# A nanobody against an eL8-family ribosomal protein

The surface this nanobody covers combines a β-strand, neighbouring helices and loops, with nonpolar side chains set among many charged ones. It belongs to the ribosomal protein eL8/eL30/eS12/Gadd45 domain-containing protein of a Thermotogota bacterium. All structures and binding effects here are computed and would need confirming by experiment.

Target sequence: MKMCGKTERFLGLLGLAKRAGKVVWGKDRLKKAIRSRRLRLLLLSSDIGETVERDLIYKAGRRKIYCVRLCGVTKEDLGQALGSPGGISAVGITDRKLAEKIMNVLPRGDEIGA

Starting nanobody: QVKLEESGGGSVQAGGSLRLSCAASGHDFIFPEIGWFRQVPGKEREGVARIITGSTNTWYADSVRDRFTISQDNAKNTVYLQMNSLKLEDTAIYYCTLSYGVYGWGSEDYYVWGQGTQVTVSS

Backbone model:
Amino acid sequence: MKMCGKTERFLGLLGLAKRAGKVVWGKDRLKKAIRSRRLRLLLLSSDIGETVERDLIYKAGRRKIYCVRLCGVTKEDLGQALGSPGGISAVGITDRKLAEKIMNVLPRGDEIGA
Amino acid sequence: QVKLEESGGGSVQAGGSLRLSCAASGHDFIFPEIGWFRQVPGKEREGVARIITGSTNTWYADSVRDRFTISQDNAKNTVYLQMNSLKLEDTAIYYCTLSYGVYGWGSEDYYVWGQGTQVTVSS
């Protein structure tokens, strides 16, 4: 049973997306990108705060952007992968092809059945 | 408005096979997550299988793993559930669902539900 597999590959692809200029983070920049429908994928850290999480899920849902909380990938992990020492609670991917590759290795929990 | 149309249900003897289809329309999600829940009358719904369409990311309940296969045909916006080696306990109403990603599989606020298709397995 693979609960959070592929975290290493996921972080590698995220770094590639950042180097290609296809990543957005920061509360205001994310909200703007959601509103303008520039995001193809919205990823939330496993330890994102409840209020921020609820707000982003709602906004992403209104724009039909796939939004998921990552399994086992913390704010610190995302910050390190993206070169932001303060940690990153949410990150958006703006390129469809990179989003597709990331979705193939997405570290999600085994949560079906509830 | 998002619309789900299910088909492929019916009656089959134990050990037999059925293939369910779920056609989704009226959405523009880049990665719709489509799957099935099933429900025996009087019991709670349970997840069966799902796929993040446009990817290879799938999940199966333990009770159906290795017997059921979920697959997709993006050209038709259709997801299939191939059900092999059917057992009496697979008898249920099968509901197709669509979401745009979320936490947990009981978070129905973000799911669109089909009308359901009956699957009956007899000995």
């Amino acid at each position: 049973m693979k609960m959070c597999g592929k975290t290493e590959r996921f972080l590698g692809l995220l770094g590639l997306a950042k180097r290609a200029g296809k990543v957005v983070w920061g509360k205001d920049r994310l909200k703007k990108a959601i509103r303008s429908r520039r995001l193809r994928l919205l990823l939330l850290s496993s330890d994102i705060g409840e209020t921020v999480e609820r707000d982003l899920i709602y906004k992403a849902g209104r724009r039909k952007i796939y939004c998921v909380r990552l399994c086992g990938v913390t704010k610190e992990d995302l910050g390190q992968a993206l070169g932001s020492p303060g940690g990153i609670s949410a990150v958006g991917i703006t390129d469809r092809k990179l989003a597709e590759k990331i979705m193939n290795v997405l570290p999600r929990g085994d949560e079906i059945g509830a | 408005q998002v619309k789900l149309e299910e088909s492929g249900g019916g009656s089959v003897q134990a050990g037999g096979s059925l293939r369910l289809s779920c056609a989704a329309s009226g959405h523009d999600f880049i990665f719709p997550e489509i799957g099935w829940f099933r429900q025996v009358p009087g019991k709670e719904r349970e997840g069966v299988a799902r796929i993040i369409t446009g990817s290879t990311n799938t999940w199966y309940a333990d009770s159906v793993r290795d017997r059921f296969t979920i697959s997709q045909d993006n050209a038709k916006n259709t997801v299939y559930l191939q059900m092999n080696s059917l057992k009496l306990e697979d008898t249920a109403i099968y509901y197709c669902t669509l979401s745009y990603g979320v936490y947990g599989w009981g978070s129905e606020d973000y799911y669109v539900w089909g009308q359901g298709t009956q699957v009956t397995v007899s000995s």

Numbering runs sequentially along each chain and follows no antibody scheme. The starting nanobody is the first running best.

## 1. E33->Q, W59->V and Y100->H

The predicted outcome of E33->Q, W59->V and Y100->H is a loss of binding. In the running best, E33 of CDR1 hydrogen-bonds to target Y66 and forms a salt bridge with target R108. W59 of CDR2 rests on target D110 and I112, while Y100 of CDR3 touches target G61 and pairs backbones with target C67. The candidate cannot be placed reliably on the target. Losing the charge pair may contribute, but no substitution can be singled out.

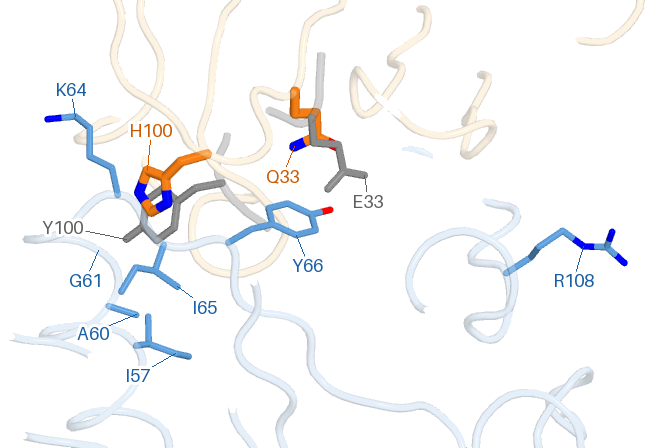
Y100->H and E33->Q, with old side chains in gray, new ones in orange and target residues, including G61, Y66 and R108, in blue. In every panel, a dashed line is a polar contact in that particular model; only those that persist from model to model count as bonds in the text.

## 2. I30->E and F31->L

With I30->E and F31->L, the binder is predicted to underperform the running best. In CDR1, I30 lies against target R40, and F31 against target Y66, A99, E100 and M103. Although glutamate could in principle pair with the arginine, no dependable complex emerges. Leucine may cover the neighbouring patch less fully than a ring does.

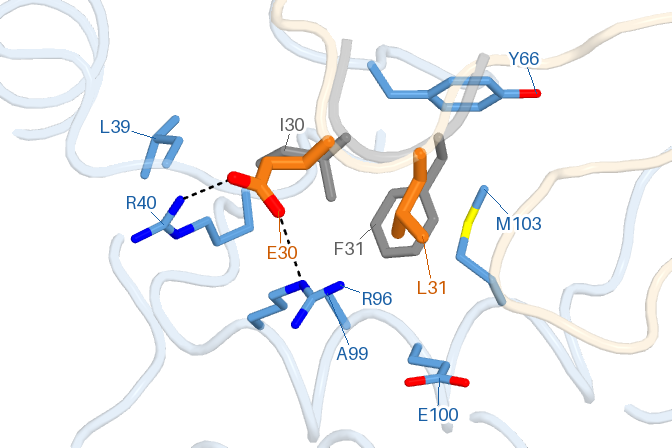
F31->L and I30->E beside target R40, Y66, A99 and M103.

## 3. Y100->D and Y103->R

Modelled binding after Y100->D and Y103->R is worse than that of the running best. These CDR3 tyrosines meet target G61 and C67, and target R69, respectively. The candidate's position is uncertain, but both rings give way to charges, and the new arginine might repel target R69.

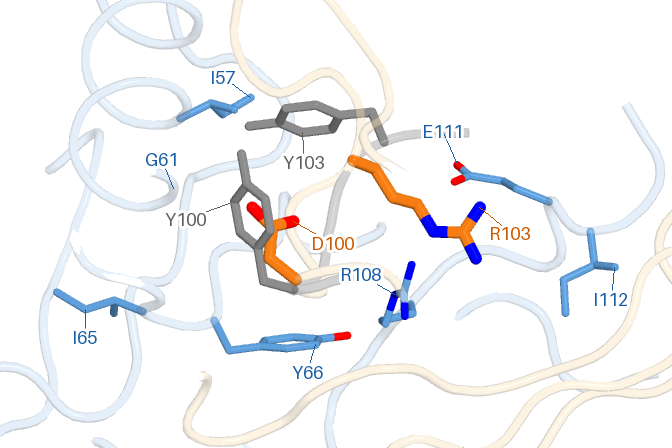
Y103->R and Y100->D, laid onto the earlier design's pose, with target I57, G61, Y66 and E111.

## 4. N57->W

When N57->W modifies the binder, its predicted affinity falls. N57 of CDR2 only grazes target M103 and L106. Tryptophan yields no trustworthy binding geometry, which suggests that a lightly engaged position need not welcome a large ring.

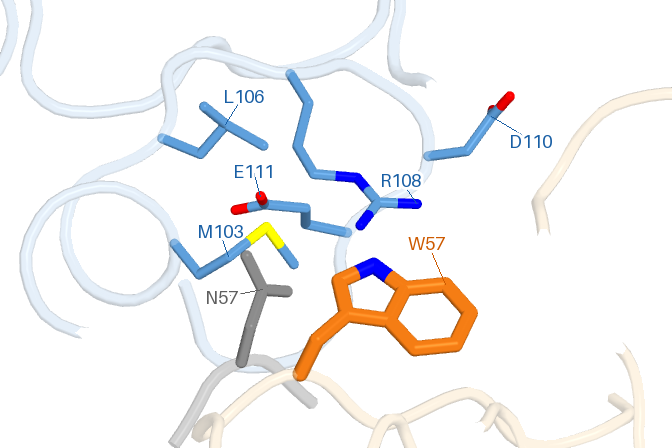
N57->W near target M103, L106 and R108.

## 5. T56->S and Y100->I

Together, T56->S and Y100->I weaken computed binding. T56 of CDR2 hydrogen-bonds through its backbone to target N104, as binder Y100 does to target C67. Both replacements retain the necessary backbone groups, yet the candidate has no convincing placement, and the contacts do not reveal which is responsible.

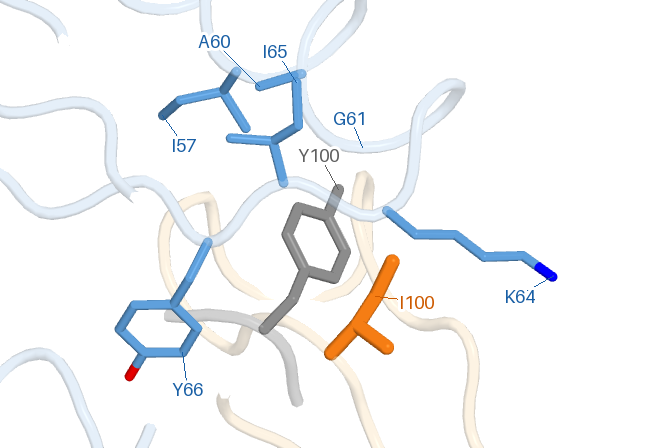
Y100->I beside target G61, K64 and Y66.

## 6. F31->Q

The expected outcome of F31->Q is a loss of binding. The binder's ring sits between target Y66 and the helix bearing A99, E100 and M103, and with glutamine the complex is poorly defined. This lone substitution suggests that the patch prefers a broad nonpolar face, consistent with the earlier leucine candidate.

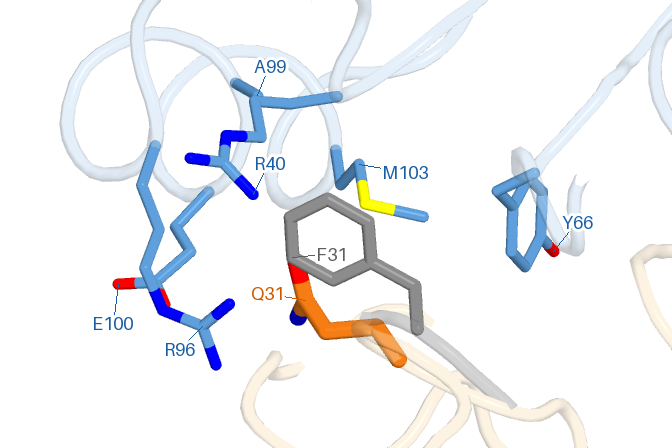
F31->Q among target Y66, A99, E100 and M103.

## 7. F29->N

Carrying F29->N, the binder is predicted to outperform the running best. F29 of CDR1 leans on target K64. Asparagine keeps that contact and adds a hydrogen bond to the lysine's backbone, which phenylalanine's side chain cannot offer. The binder shifts, losing the salt bridge from its D28 to target R37 and the contacts of its Y100 and Y103 with target G61 and R69. The new bond plausibly helps offset these losses, and the substitution is kept.

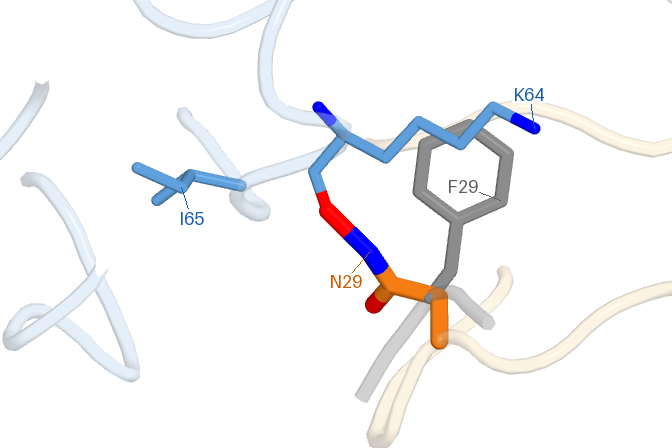
F29->N beside target K64 and I65.

## 8. D28->I, S55->T and W105->R

Predicted binding after D28->I, S55->T and W105->R is better than that of the running best. Binder D28 and W105 only brush the target, and their replacements make no lasting contact. In CDR2, threonine meets target M103 as serine does, with an extra methyl group that may suit methionine. As the binder resettles, its H27 backbone bonds to target K64 and its E33 and Y100 close against target Y66, while its W59 leaves target D110. All three substitutions carry forward and share the credit.

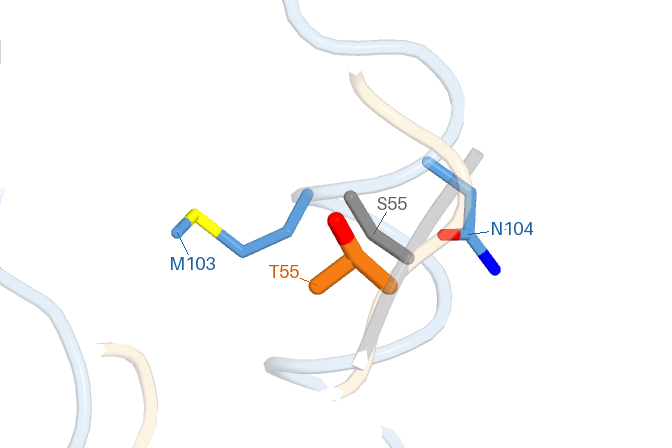
S55->T beside target M103 and N104.

## 9. Y100->M

With Y100->M, modelled affinity falls sharply. The tyrosine lies against target K64 and Y66 and pairs with the target C67 backbone, whereas methionine holds no stable contact. The binder moves and its G101 takes over the C67 bond, but its H27, I30 and E33 lose interactions with target K64, R40 and Y66. The ring thus appears to help seat CDR1 as well as its own loop.

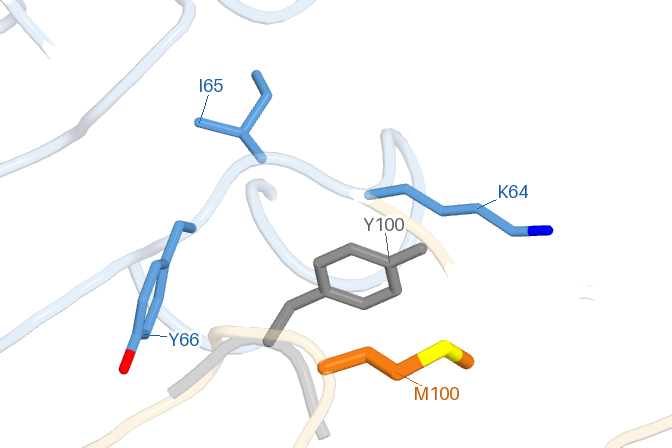
Y100->M next to target K64, I65 and Y66.

## 10. T56->S

On its own, T56->S improves predicted binding. Serine preserves the backbone and side-chain hydrogen bonds to target N104, so the methyl group seems dispensable. Local contacts do not explain the gain. Farther away, binder G47 and W59 engage target G113 and binder R50 moves away from the like-charged target R108, though binder Y103 releases target C67. Serine is retained, and the result points to Y100->I as the likely liability in candidate 5.

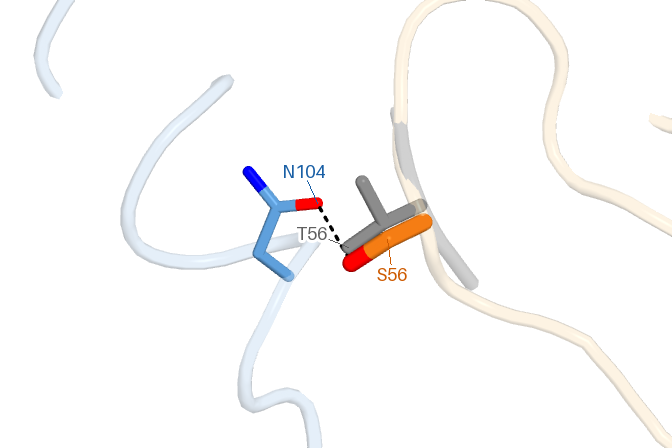
T56->S beside target N104.

## 11. F31->L and N57->T

The computed outcome of F31->L and N57->T is a large loss of binding. Binder F31 still covers the patch around target M103, and binder N57 now hydrogen-bonds to that residue's backbone and to target R108. No reliable arrangement is found for the candidate. Either the missing ring or threonine's shorter reach could be responsible.

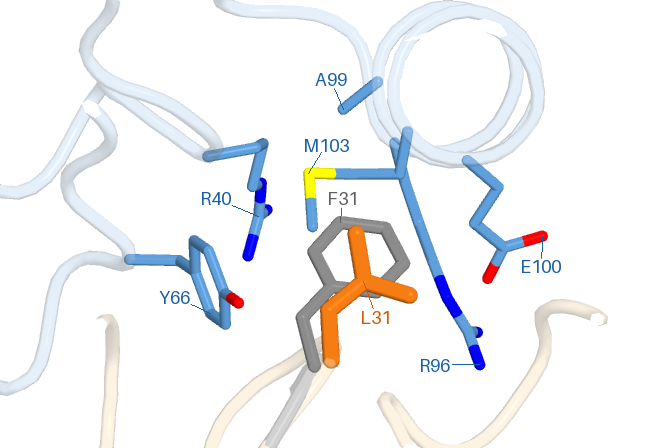
F31->L among target Y66, A99, E100 and M103.

## 12. V102->Y and Y103->F

Given V102->Y and Y103->F, the binder is expected to outperform the running best. In CDR3, V102 touches only target I112. After a shift in the complex, its replacement pairs backbones with target C67 and R69, lies against target R108 and I112, and hydrogen-bonds to the target E111 backbone.

Binder Y103 contacts target V68 and E111, whereas F103 covers target I57, C67 and V68 and bonds through its backbone to target R69. Some contacts go, including binder G47's bond to target G113, but closer pairing along the strand probably outweighs them. Both substitutions are kept, their separate contributions unknown.

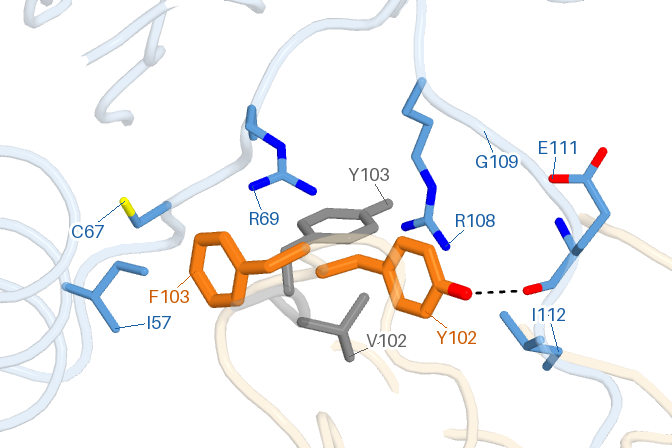
Y103->F and V102->Y with target I57, C67, R69, R108 and I112.

## 13. F103->I

Computed binding after F103->I is worse than that of the running best. Isoleucine retains only the contact with target V68, giving up target I57 and C67 and the bond to target R69. Hydrophobicity alone seems insufficient, since the smaller, branched side chain does not span helix and strand as the ring does.

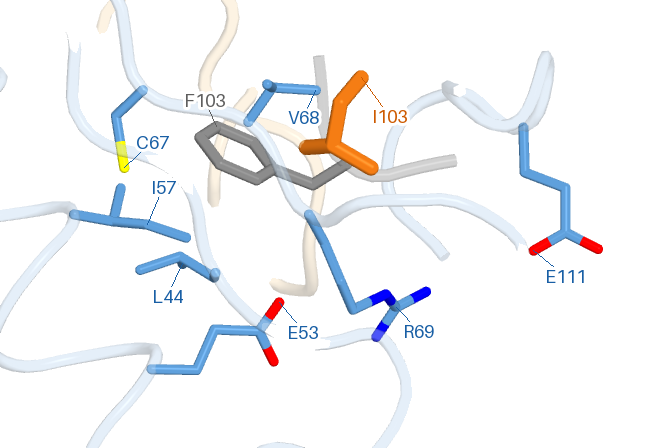
F103->I near target I57, C67, V68 and R69.

## 14. R50->D

Once R50->D is introduced, predicted affinity drops steeply. R50 of CDR2 sits near the like charge of target R108, but also forms a salt bridge with target D110 and rests against target I112. Aspartate pairs with R108 and forfeits both of those contacts. Binder Y102 also loses its bond to target R69, and binder F103 its contact with target V68. Arginine's reach and partners apparently matter more than the repulsion.

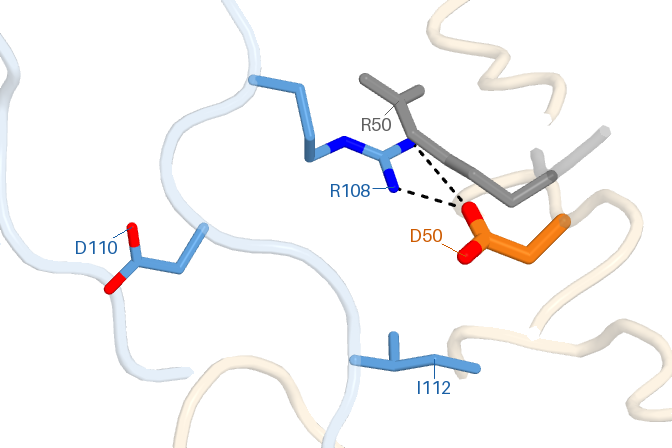
R50->D with target R108, D110 and I112.

## 15. E33->W, Y100->Q and G106->L

Combined, E33->W, Y100->Q and G106->L greatly weaken modelled binding. The binder loses the carboxylate serving target Y66 and R108 and the ring beside target K64, and it gains bulk where CDR3 skims target I112 and G113. Any of these could hurt, and the complex is too uncertain to distinguish them.

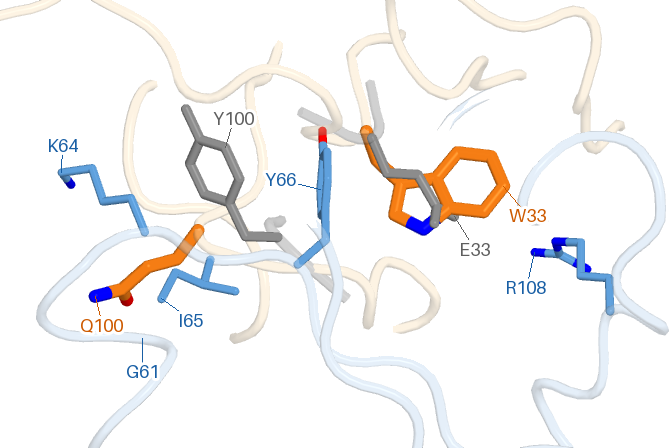
E33->W and Y100->Q near target K64, Y66 and R108.

## 16. N57->H, Y100->M and S107->K

The predicted outcome of N57->H, Y100->M and S107->K is a large loss of binding. Beforehand, binder N57 bonds to the target M103 backbone, binder Y100 engages target K64 and C67, and binder S107 scarcely reaches target I112 and G113. The new contacts cannot be assigned with confidence. Y100->M is a likely contributor, given its effect alone.

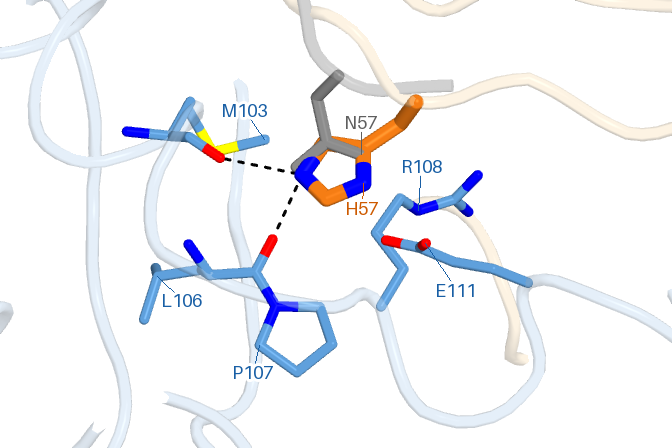
N57->H beside target M103, L106 and R108.

## 17. T55->D

With T55->D, the binder is predicted to underperform the running best by a wide margin. Threonine rests on target M103, while aspartate leaves the binder without a credible placement. Since serine and threonine both fit, the likely difficulty is a negative charge against methionine, on a helix that also carries target E100.

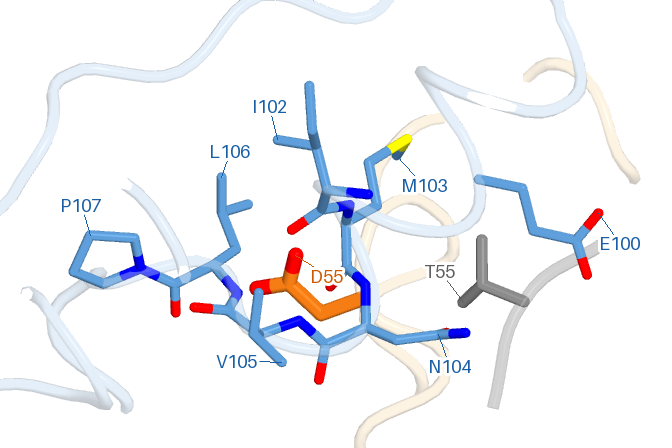
T55->D, laid onto the earlier design's pose, with target E100, M103 and N104.

## The resulting design

Candidate 12 is the best overall, with a confidently modelled interface and far better predicted binding than the start. It carries D28->I, F29->N, S55->T, T56->S, V102->Y, Y103->F and W105->R.

Final sequence: QVKLEESGGGSVQAGGSLRLSCAASGHINIFPEIGWFRQVPGKEREGVARIITGTSNTWYADSVRDRFTISQDNAKNTVYLQMNSLKLEDTAIYYCTLSYGYFGRGSEDYYVWGQGTQVTVSS

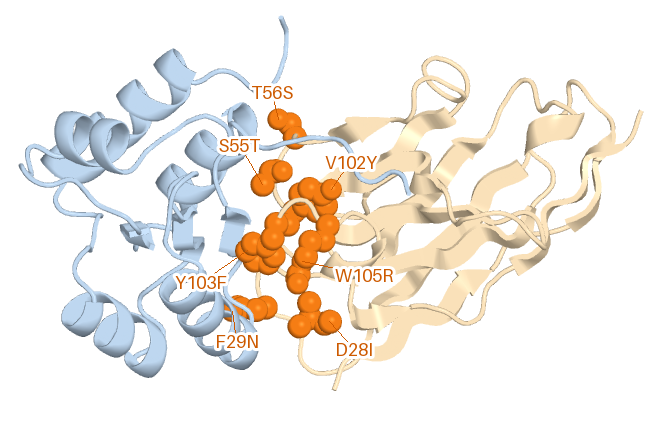
The whole final complex, with the target in pale blue, the binder in pale orange and side chains that differ from the start as orange spheres.

## What the target wants

The predictions favor a CDR3 that hydrogen-bonds along the target strand at C67 and R69, with aromatic side chains at binder positions 100, 102 and 103 covering the surface around it. In CDR1, they favor asparagine at 29 for the target K64 backbone and phenylalanine at 31 for the patch around target M103. Binder E33 complements target Y66 and R108, and binder W59 covers target D110 and I112, although neither is tested alone.

In CDR2, the preference is for arginine at 50, small neutral hydroxyl residues at 55 and 56, and asparagine at 57. The changes to avoid in the binder are removing the rings at 31, 100 or 103, adding bulk at 57, placing an acid at 55, and reversing the charge at 50, where one repulsion comes with several useful contacts.